Designing a minibinder against NasT

The target was NasT, a response regulator from an unclassified member of the Lachnospiraceae, and the sequence used may represent just one domain. The site was largely helical, with a patch of methionine, leucine and tryptophan side chains bordered by charged residues.

Target sequence: MGSVILAIPNQQTAGKISEILSRHDYTPDAMCMLGSEVLRAAGSYDYGVVIMTRRLRDMSYTELYEYLPEHFQLLVITSETDDYRPRDGLLRLSSPFKSSDLINTVDMMFSSLEGAVKKKRKPQRSLEDKMKIDKAKLLLMDRNDMTEPEAFRYIQKTSMDMGRTMVESAEMILMLNWDR

Starting binder sequence: SPADEVWSALYRMIERAKEIAERLESPEAAERLKQRTIDRFGEIVDAFGRAQARASGDYFDLDALSQ

Predicted structure:
């Protein structure tokens, strides 16, 4: 149903990423060298995730993002932090990273695309958890001048780095908003 | 684990900052302490995450593979 499109020009890197993804039931449905190939492949699937590096031979990730259909989200793997511009459906995974960070990020992206019906999470807890995460995002937006996508990724990165759930990270962040 | 130890240290840092802020007479000084604590939280998490990724045997370094 969902698809994975891999666009990593270095074949050794593409192979290692593909192997990790395949072990977690995310076998790439397409492996592309060009952004034009990604866009063509995206038209063949109902929804999915594109995993790419900052630049392909024919376009950058920012150009690809502008052309990408709404039913696709983009994950960019990069070692650089300059000129990052967070956007809905555009996530960054900074090298170096753990294999589990890649899989957790892809899991979250598919969960977002497919809604709460995936068997990986129970929907009964999502409203209270969402409220805590939303409050933590608002704190970061207000205190650190973050956009909403930046605040969400901050909580996500905290969770991945510390081996915590999103709601556990949100709860810790909310402790920073003390009054007296 | 190392992550649990850092998490506990972050918790203690926040609790200690709250105690200090409650005793400060200047609201402006308390607000500056809150903001510094928020910034330090982010710095510690980021530094630990990067160090842990480099120490792990299953991290990916894109620059090392592109050579």
């Amino acid at each position: 149903m969902g698809s994975v499109i891999l666009a990593i020009p270095n074949q050794q890197t593409a192979g290692k990423i593909s192997e990790i993804l395949s072990r977690h039931d995310y076998t790439p449905d397409a492996m592309c060298m060009l952004g034009s190939e990604v866009l063509r492949a995206a038209g063949s699937y109902d929804y999915g995730v594109v995993i790419m590096t900052r630049r392909l031979r024919d376009m950058s990730y920012t150009e690809l993002y502008e052309y990408l259909p709404e039913h696709f989200q983009l994950l960019v793997i990069t070692s650089e932090t300059d000129d990052y511009r967070p956007r809905d459906g555009l996530l960054r995974l900074s090298s170096p990273f753990k294999s589990s960070d890649l899989i957790n990020t892809v899991d979250m992206m598919f969960s977002s695309l497919e809604g709460a019906v995936k068997k990986k999470r129970k929907p009964q807890r999502s409203l209270e958890d969402k409220m805590k995460i939303d409050k933590a995002k608002l704190l970061l937006m207000d205190r650190n001048d973050m956009t909403e996508p930046e605040a969400f990724r901050y909580i996500q990165k905290t969770s991945m780095d510390m081996g915590r759930t999103m709601v556990e990270s949100a709860e810790m962040i909310l402790m920073l908003n003390w009054d007296r | 684990s190392p992550a649990d130890e850092v998490w506990s240290a972050l918790y203690r840092m926040i609790e200690r900052a709250k105690e200090i802020a409650e005793r400060l007479e200047s609201p402006e000084a308390a607000e500056r302490l809150k903001q510094r604590t928020i910034d330090r939280f982010g710095e510690i998490v980021d530094a630990f995450g990067r160090a842990q990724a480099r120490a792990s045997g299953d991290y990916f370094d894109l620059d090392a593979l592109s050579q």

The 67-residue binder began with Trp7, Tyr11 and Ile14 of its first helix and Phe41 of its second gathered around target Met172. All structures and binding outcomes described here were computed, not measured.

With Trp7Gly + Tyr11Ile + Phe41Met, the modelled interface deteriorated sharply. The original aromatic rings had together covered target Met162, Met172, Met175 and Leu176, and without them the binder could not be placed reliably. Lost hydrophobic packing was the likely cause, though no single mutation could be blamed.

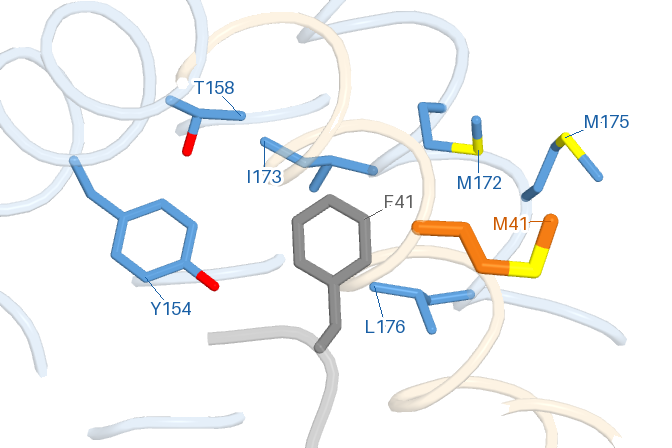
Phe41Met laid onto the earlier pose, with the old side chain in gray, the new one in orange and target residues, including Met172, Ile173 and Leu176, in blue. Throughout, dashed lines are the polar contacts of just the one model drawn; a bond that most other predictions lack is treated as absent in the text.

Ala3Leu + Val45Ile + Asp63Ser, also made from the starting design, caused the modelled interface to deteriorate. Binder Leu3 settled against target Met162, and Ile45 reached target Asp161 while retaining valine's partners. Position 63 had no lasting contact either way. These contacts did not explain the setback.

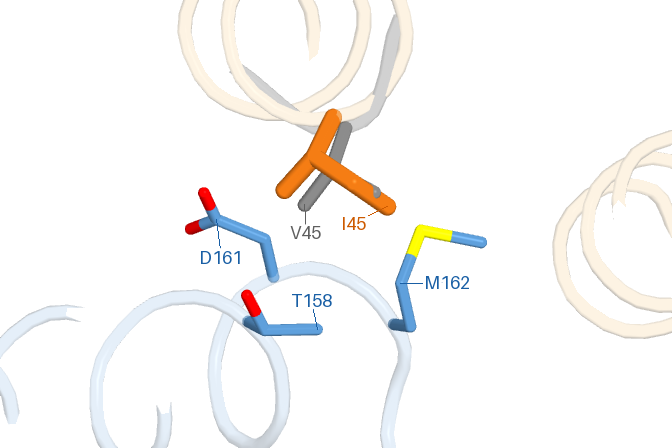
Val45Ile beside target Thr158, Asp161 and Met162, with the old binder laid onto the new pose.

Glu15Val left the modelled interface essentially unchanged. In the first helix, glutamate had rested against target Met175, which the shorter valine only grazed. Contacts appeared elsewhere, with target Ser95, Pro96 and Ser99, but the mutation was not kept.

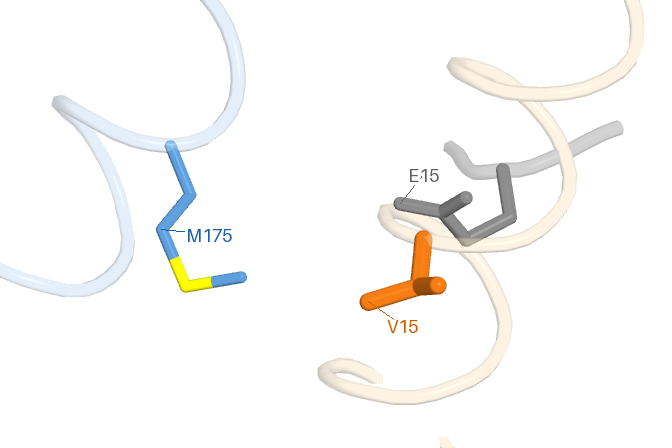
Glu15Val next to target Met175.

The modelled interface also held level with Gln35Arg, in the second helix. Glutamine had hydrogen-bonded to target Arg143 and Asn144, whereas arginine lay against Asn144 and bonded to it through its own backbone. The glutamine side chain thus seemed dispensable, and the starting design remained the best so far.

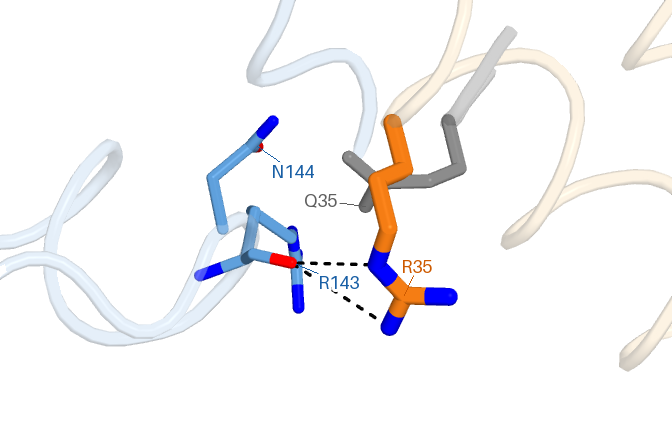
Gln35Arg with target Arg143 and Asn144.

Ile38Trp improved the modelled interface. From the second helix, isoleucine had touched target Arg143 and Leu176. Tryptophan kept these, reached Leu139, Leu140, Asn144 and Ile173, and hydrogen-bonded to the backbone of Leu176. Its broad ring and NH donor probably suited a hydrophobic recess with a polar rim. This mutant became the best design so far.

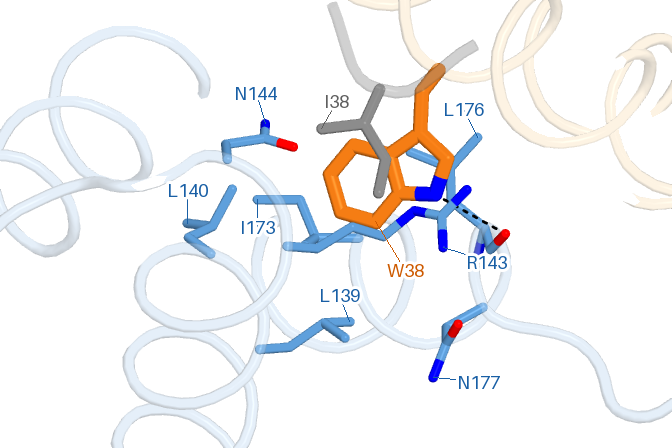
Ile38Trp among target Leu139, Leu140, Arg143, Asn144, Ile173 and Leu176.

On that background, Tyr11Leu + Ala17Phe + Trp38Glu made the modelled interface deteriorate severely, leaving no dependable pose. Glutamate put a charge where tryptophan had met the target's leucines, leucine removed a ring from target Met172 and Met175, and phenylalanine added bulk beside target Trp178. Any of these could have contributed.

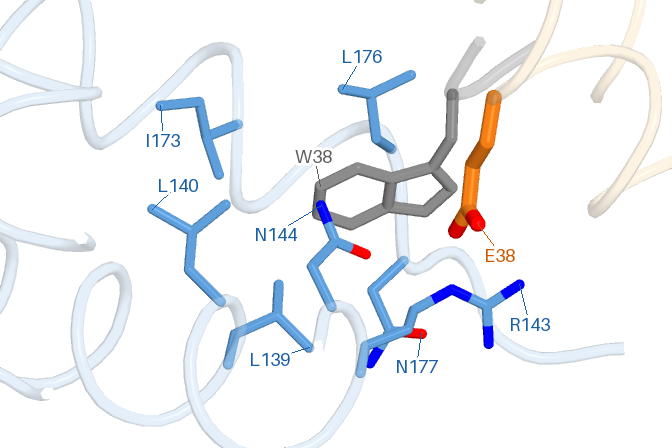
Trp38Glu laid onto the earlier pose, near target Leu139, Leu140, Arg143 and Leu176.

Arg54Leu made no real difference to the modelled interface and was not retained. Neither side chain at this second-helix position engaged the target consistently, which fitted the result, although binder Asp46 gained a salt bridge to target Lys157.

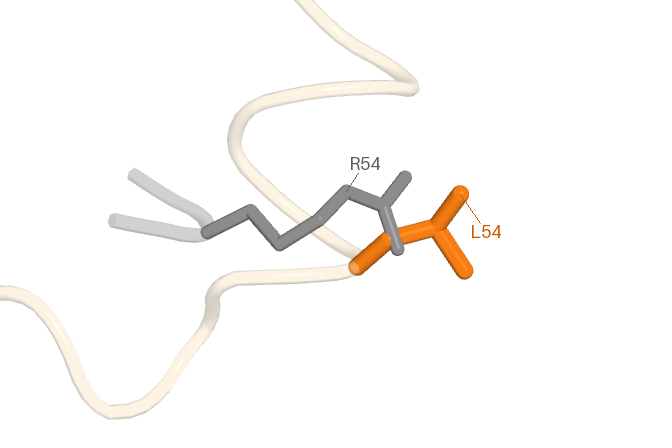
Arg54Leu, with the old binder laid onto the new pose and no target residue close enough to draw.

After Ile14Leu, the modelled interface deteriorated greatly. This first-helix position still met target Met172, Met175 and Leu176 but lost Trp178. Since the two side chains share a size and differ in branching, shape probably mattered here beyond hydrophobicity alone.

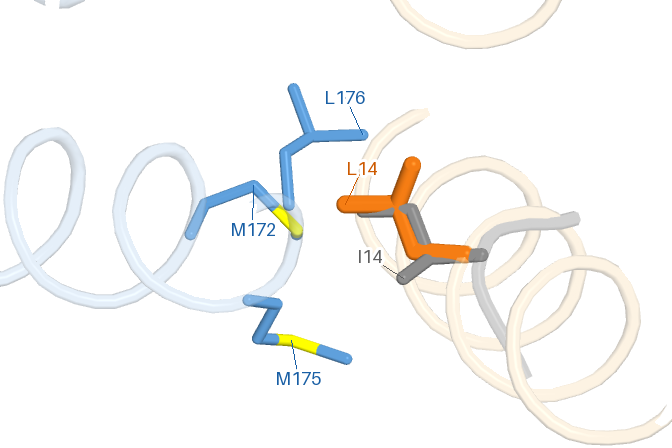
Ile14Leu against target Met172, Met175 and Leu176, with the old binder laid onto the new pose.

The second-helix pair Lys34Gln + Gly42Leu improved the modelled interface. Lysine had held its positive charge close to target Arg143. Neutral glutamine kept the hydrogen bond to the backbone of target Trp178 and added bonds to the Leu176 backbone and to Arg180. Binder Leu42 leaned on target Tyr154, which glycine had scarcely reached. Reduced repulsion, new bonds or added packing may have outweighed the losses, which included binder Glu31's salt bridge to Arg143. Both mutations were carried forward.

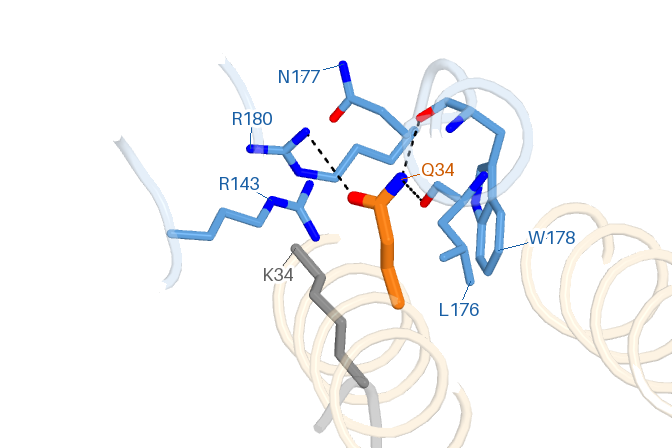
Lys34Gln with target Arg143, Leu176, Trp178 and Arg180.

A large deterioration of the modelled interface followed Val45Lys + Leu65Ile. Valine had sat against target Thr158, and lysine extended to Tyr154 and Met162 as well, perhaps at the cost of partly burying a charge. In the third helix, position 65 lost only a faint touch on target Pro9.

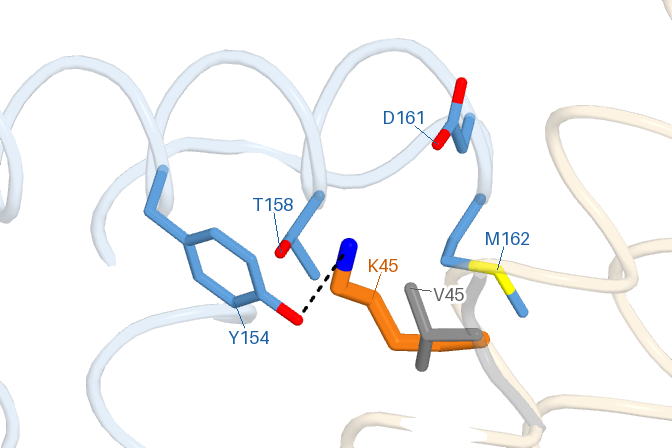
Val45Lys near target Tyr154, Thr158, Asp161 and Met162, with the old binder laid onto the new pose.

With Leu42Asn + Leu65Phe, the modelled interface deteriorated markedly. Asparagine stayed against target Tyr154 and hydrogen-bonded to it, while phenylalanine reached target Thr13 and Lys16. Elsewhere, binder Glu31 and Gln34 let go of target Arg180, and binder Ala3 left Met162. Those losses may have outweighed the local gains, but the cause was unclear.

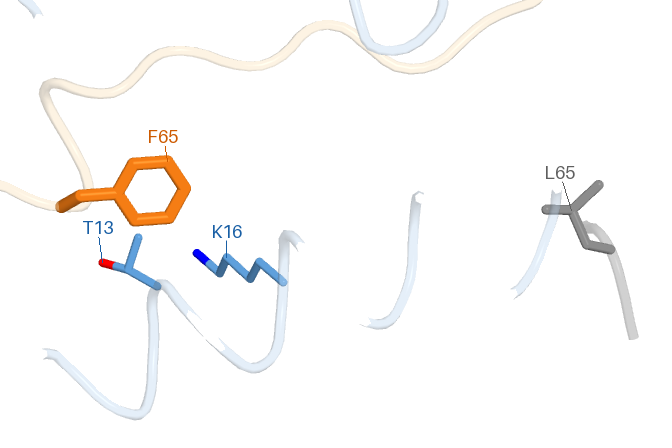
Leu65Phe beside target Thr13 and Lys16, with the old binder laid onto the new pose.

Val6Leu kept the modelled interface about where it was and was set aside. Both side chains reached from the first helix to target Met162. The pose shifted and binder Phe41 lost target Ile173, so the extra bulk appeared to be accommodated without benefit.

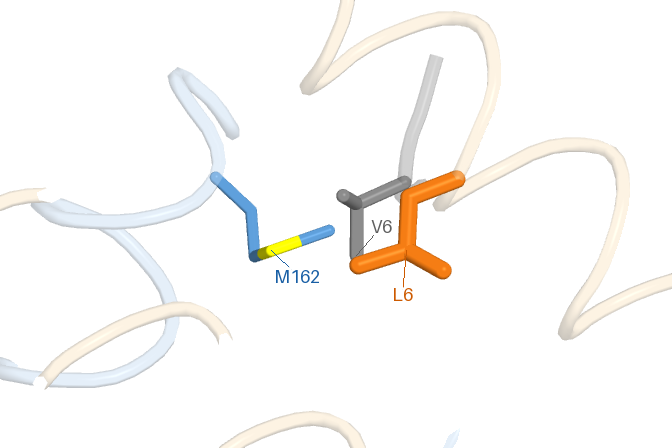
Val6Leu next to target Met162.

The modelled interface deteriorated steeply with Trp7Ser + Ser66Thr. Tryptophan had spread across target Met162, Arg164, Glu168, Ser169 and Met172, whereas serine offered only a hydrogen bond to Arg164. Position 66 went from no stable contact to brushing target Asn10 and Thr13, making the missing ring the likelier explanation.

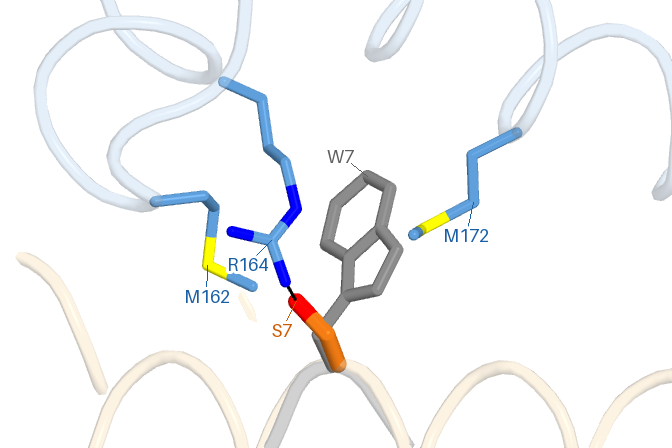
Trp7Ser near target Met162, Arg164 and Met172, with the old binder laid onto the new pose.

Glu15Arg + Lys18Gln + Glu22Arg, all in the first helix, improved the modelled interface. Arg15 lay against target Met175, which glutamate had only skimmed in the best design so far. Gln18 preserved lysine's packing against target Trp178 and added a hydrogen bond to the Met175 backbone. Position 22 had no regular partner before or after. A closer fit around Met175 plausibly helped, although the mutations also made the binder more positive. All three were kept.

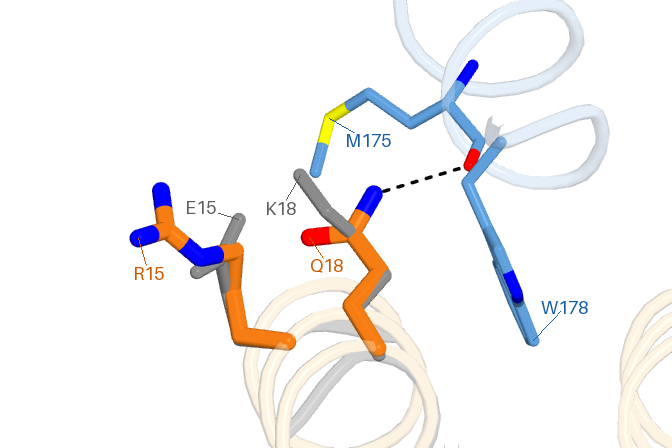
Lys18Gln and Glu15Arg with target Met175 and Trp178, with the old binder laid onto the new pose.

Trp7Leu alone made the modelled interface deteriorate dramatically. Leucine still touched target Met162, Arg164 and Met172 but missed Glu168 and Ser169, and binder Ile14 lost Met172 as Leu10 gained it. As with serine, a smaller side chain apparently could not replace tryptophan's wide, flat surface.

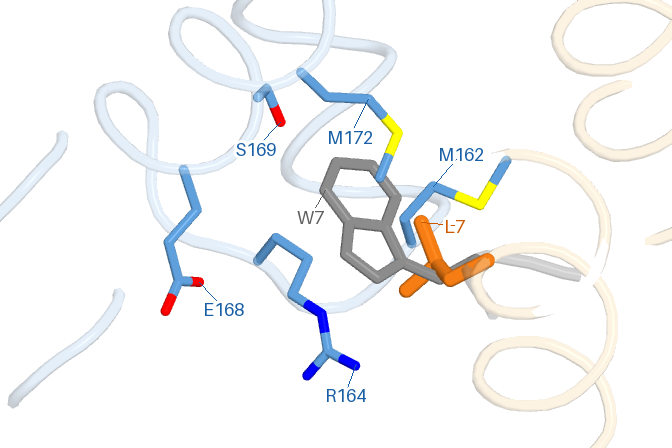
Trp7Leu among target Met162, Arg164, Glu168, Ser169 and Met172.

Trp7Asp + Phe48Tyr + Phe60Leu brought a severe deterioration of the modelled interface, with no trustworthy placement of the binder. Phe48 had rested on target Met162. Phe60, in a binder loop, had nestled against target Lys16, Ile20 and Phe97, pairing backbones with Phe97. Losing Trp7 might have been enough, so the other mutations could not be judged.

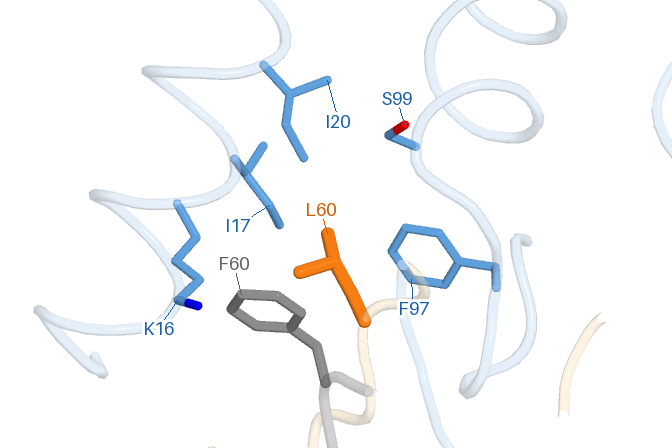
Phe60Leu near target Lys16, Ile20 and Phe97.

Under Gln18Asn, the modelled interface deteriorated. Asparagine maintained contact with target Trp178 but lacked the hydrogen bond to the Met175 backbone. It carries the same amide on a chain one carbon shorter, which suggested that reach mattered.

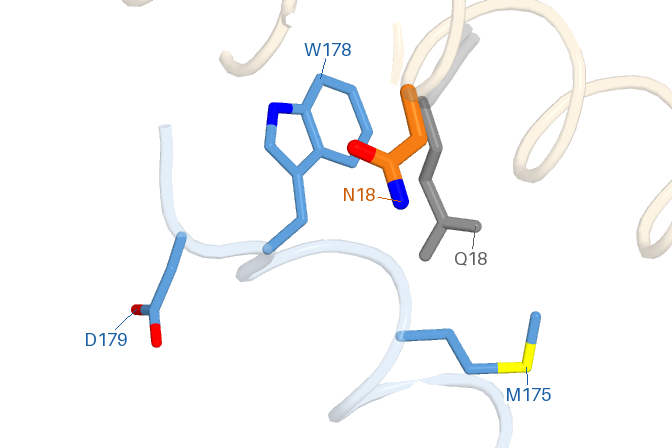
Gln18Asn with target Met175, Trp178 and Asp179.

The best design overall carried Glu15Arg + Lys18Gln + Glu22Arg + Lys34Gln + Ile38Trp + Gly42Leu. Its modelled interface was greatly improved over the start and was predicted with confidence.

Final binder sequence: SPADEVWSALYRMIRRAQEIARRLESPEAAERLQQRTWDRFLEIVDAFGRAQARASGDYFDLDALSQ

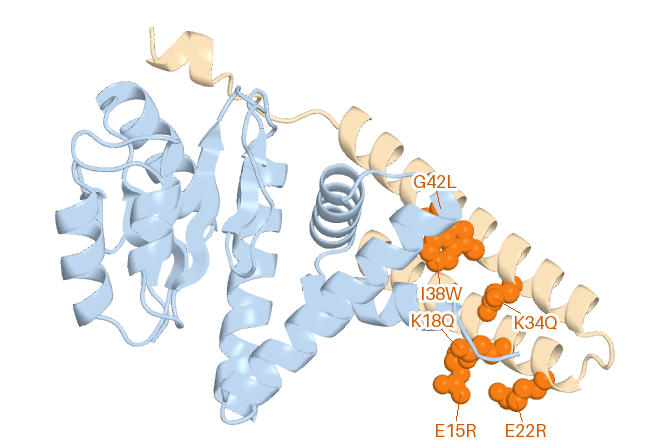
The whole final complex, with the target in pale blue, the binder in pale orange and side chains that differ from the start as orange spheres.

Against NasT, the predictions favored a closely fitted hydrophobic core. Its best-supported binder residues were Trp7 across target Met162 and Met172, Ile14 beside Met175 and Leu176, and Trp38 toward Leu139, Leu140 and Ile173. Binder Tyr11 and Phe41 added aromatic packing, and Phe60 lay in a second patch around target Phe97, but these were never tested alone.

Around that core, the predictions favored neutral amides long enough to reach the target's backbone: glutamine at binder position 18 and, less certainly, at 34, where it arrived together with Leu42. They argued against shrinking binder Trp7, changing the branching of Ile14 or shortening Gln18. Combined mutants gave more tentative warnings against a positive charge beside target Arg143 and against charged residues at binder positions 38 and 45.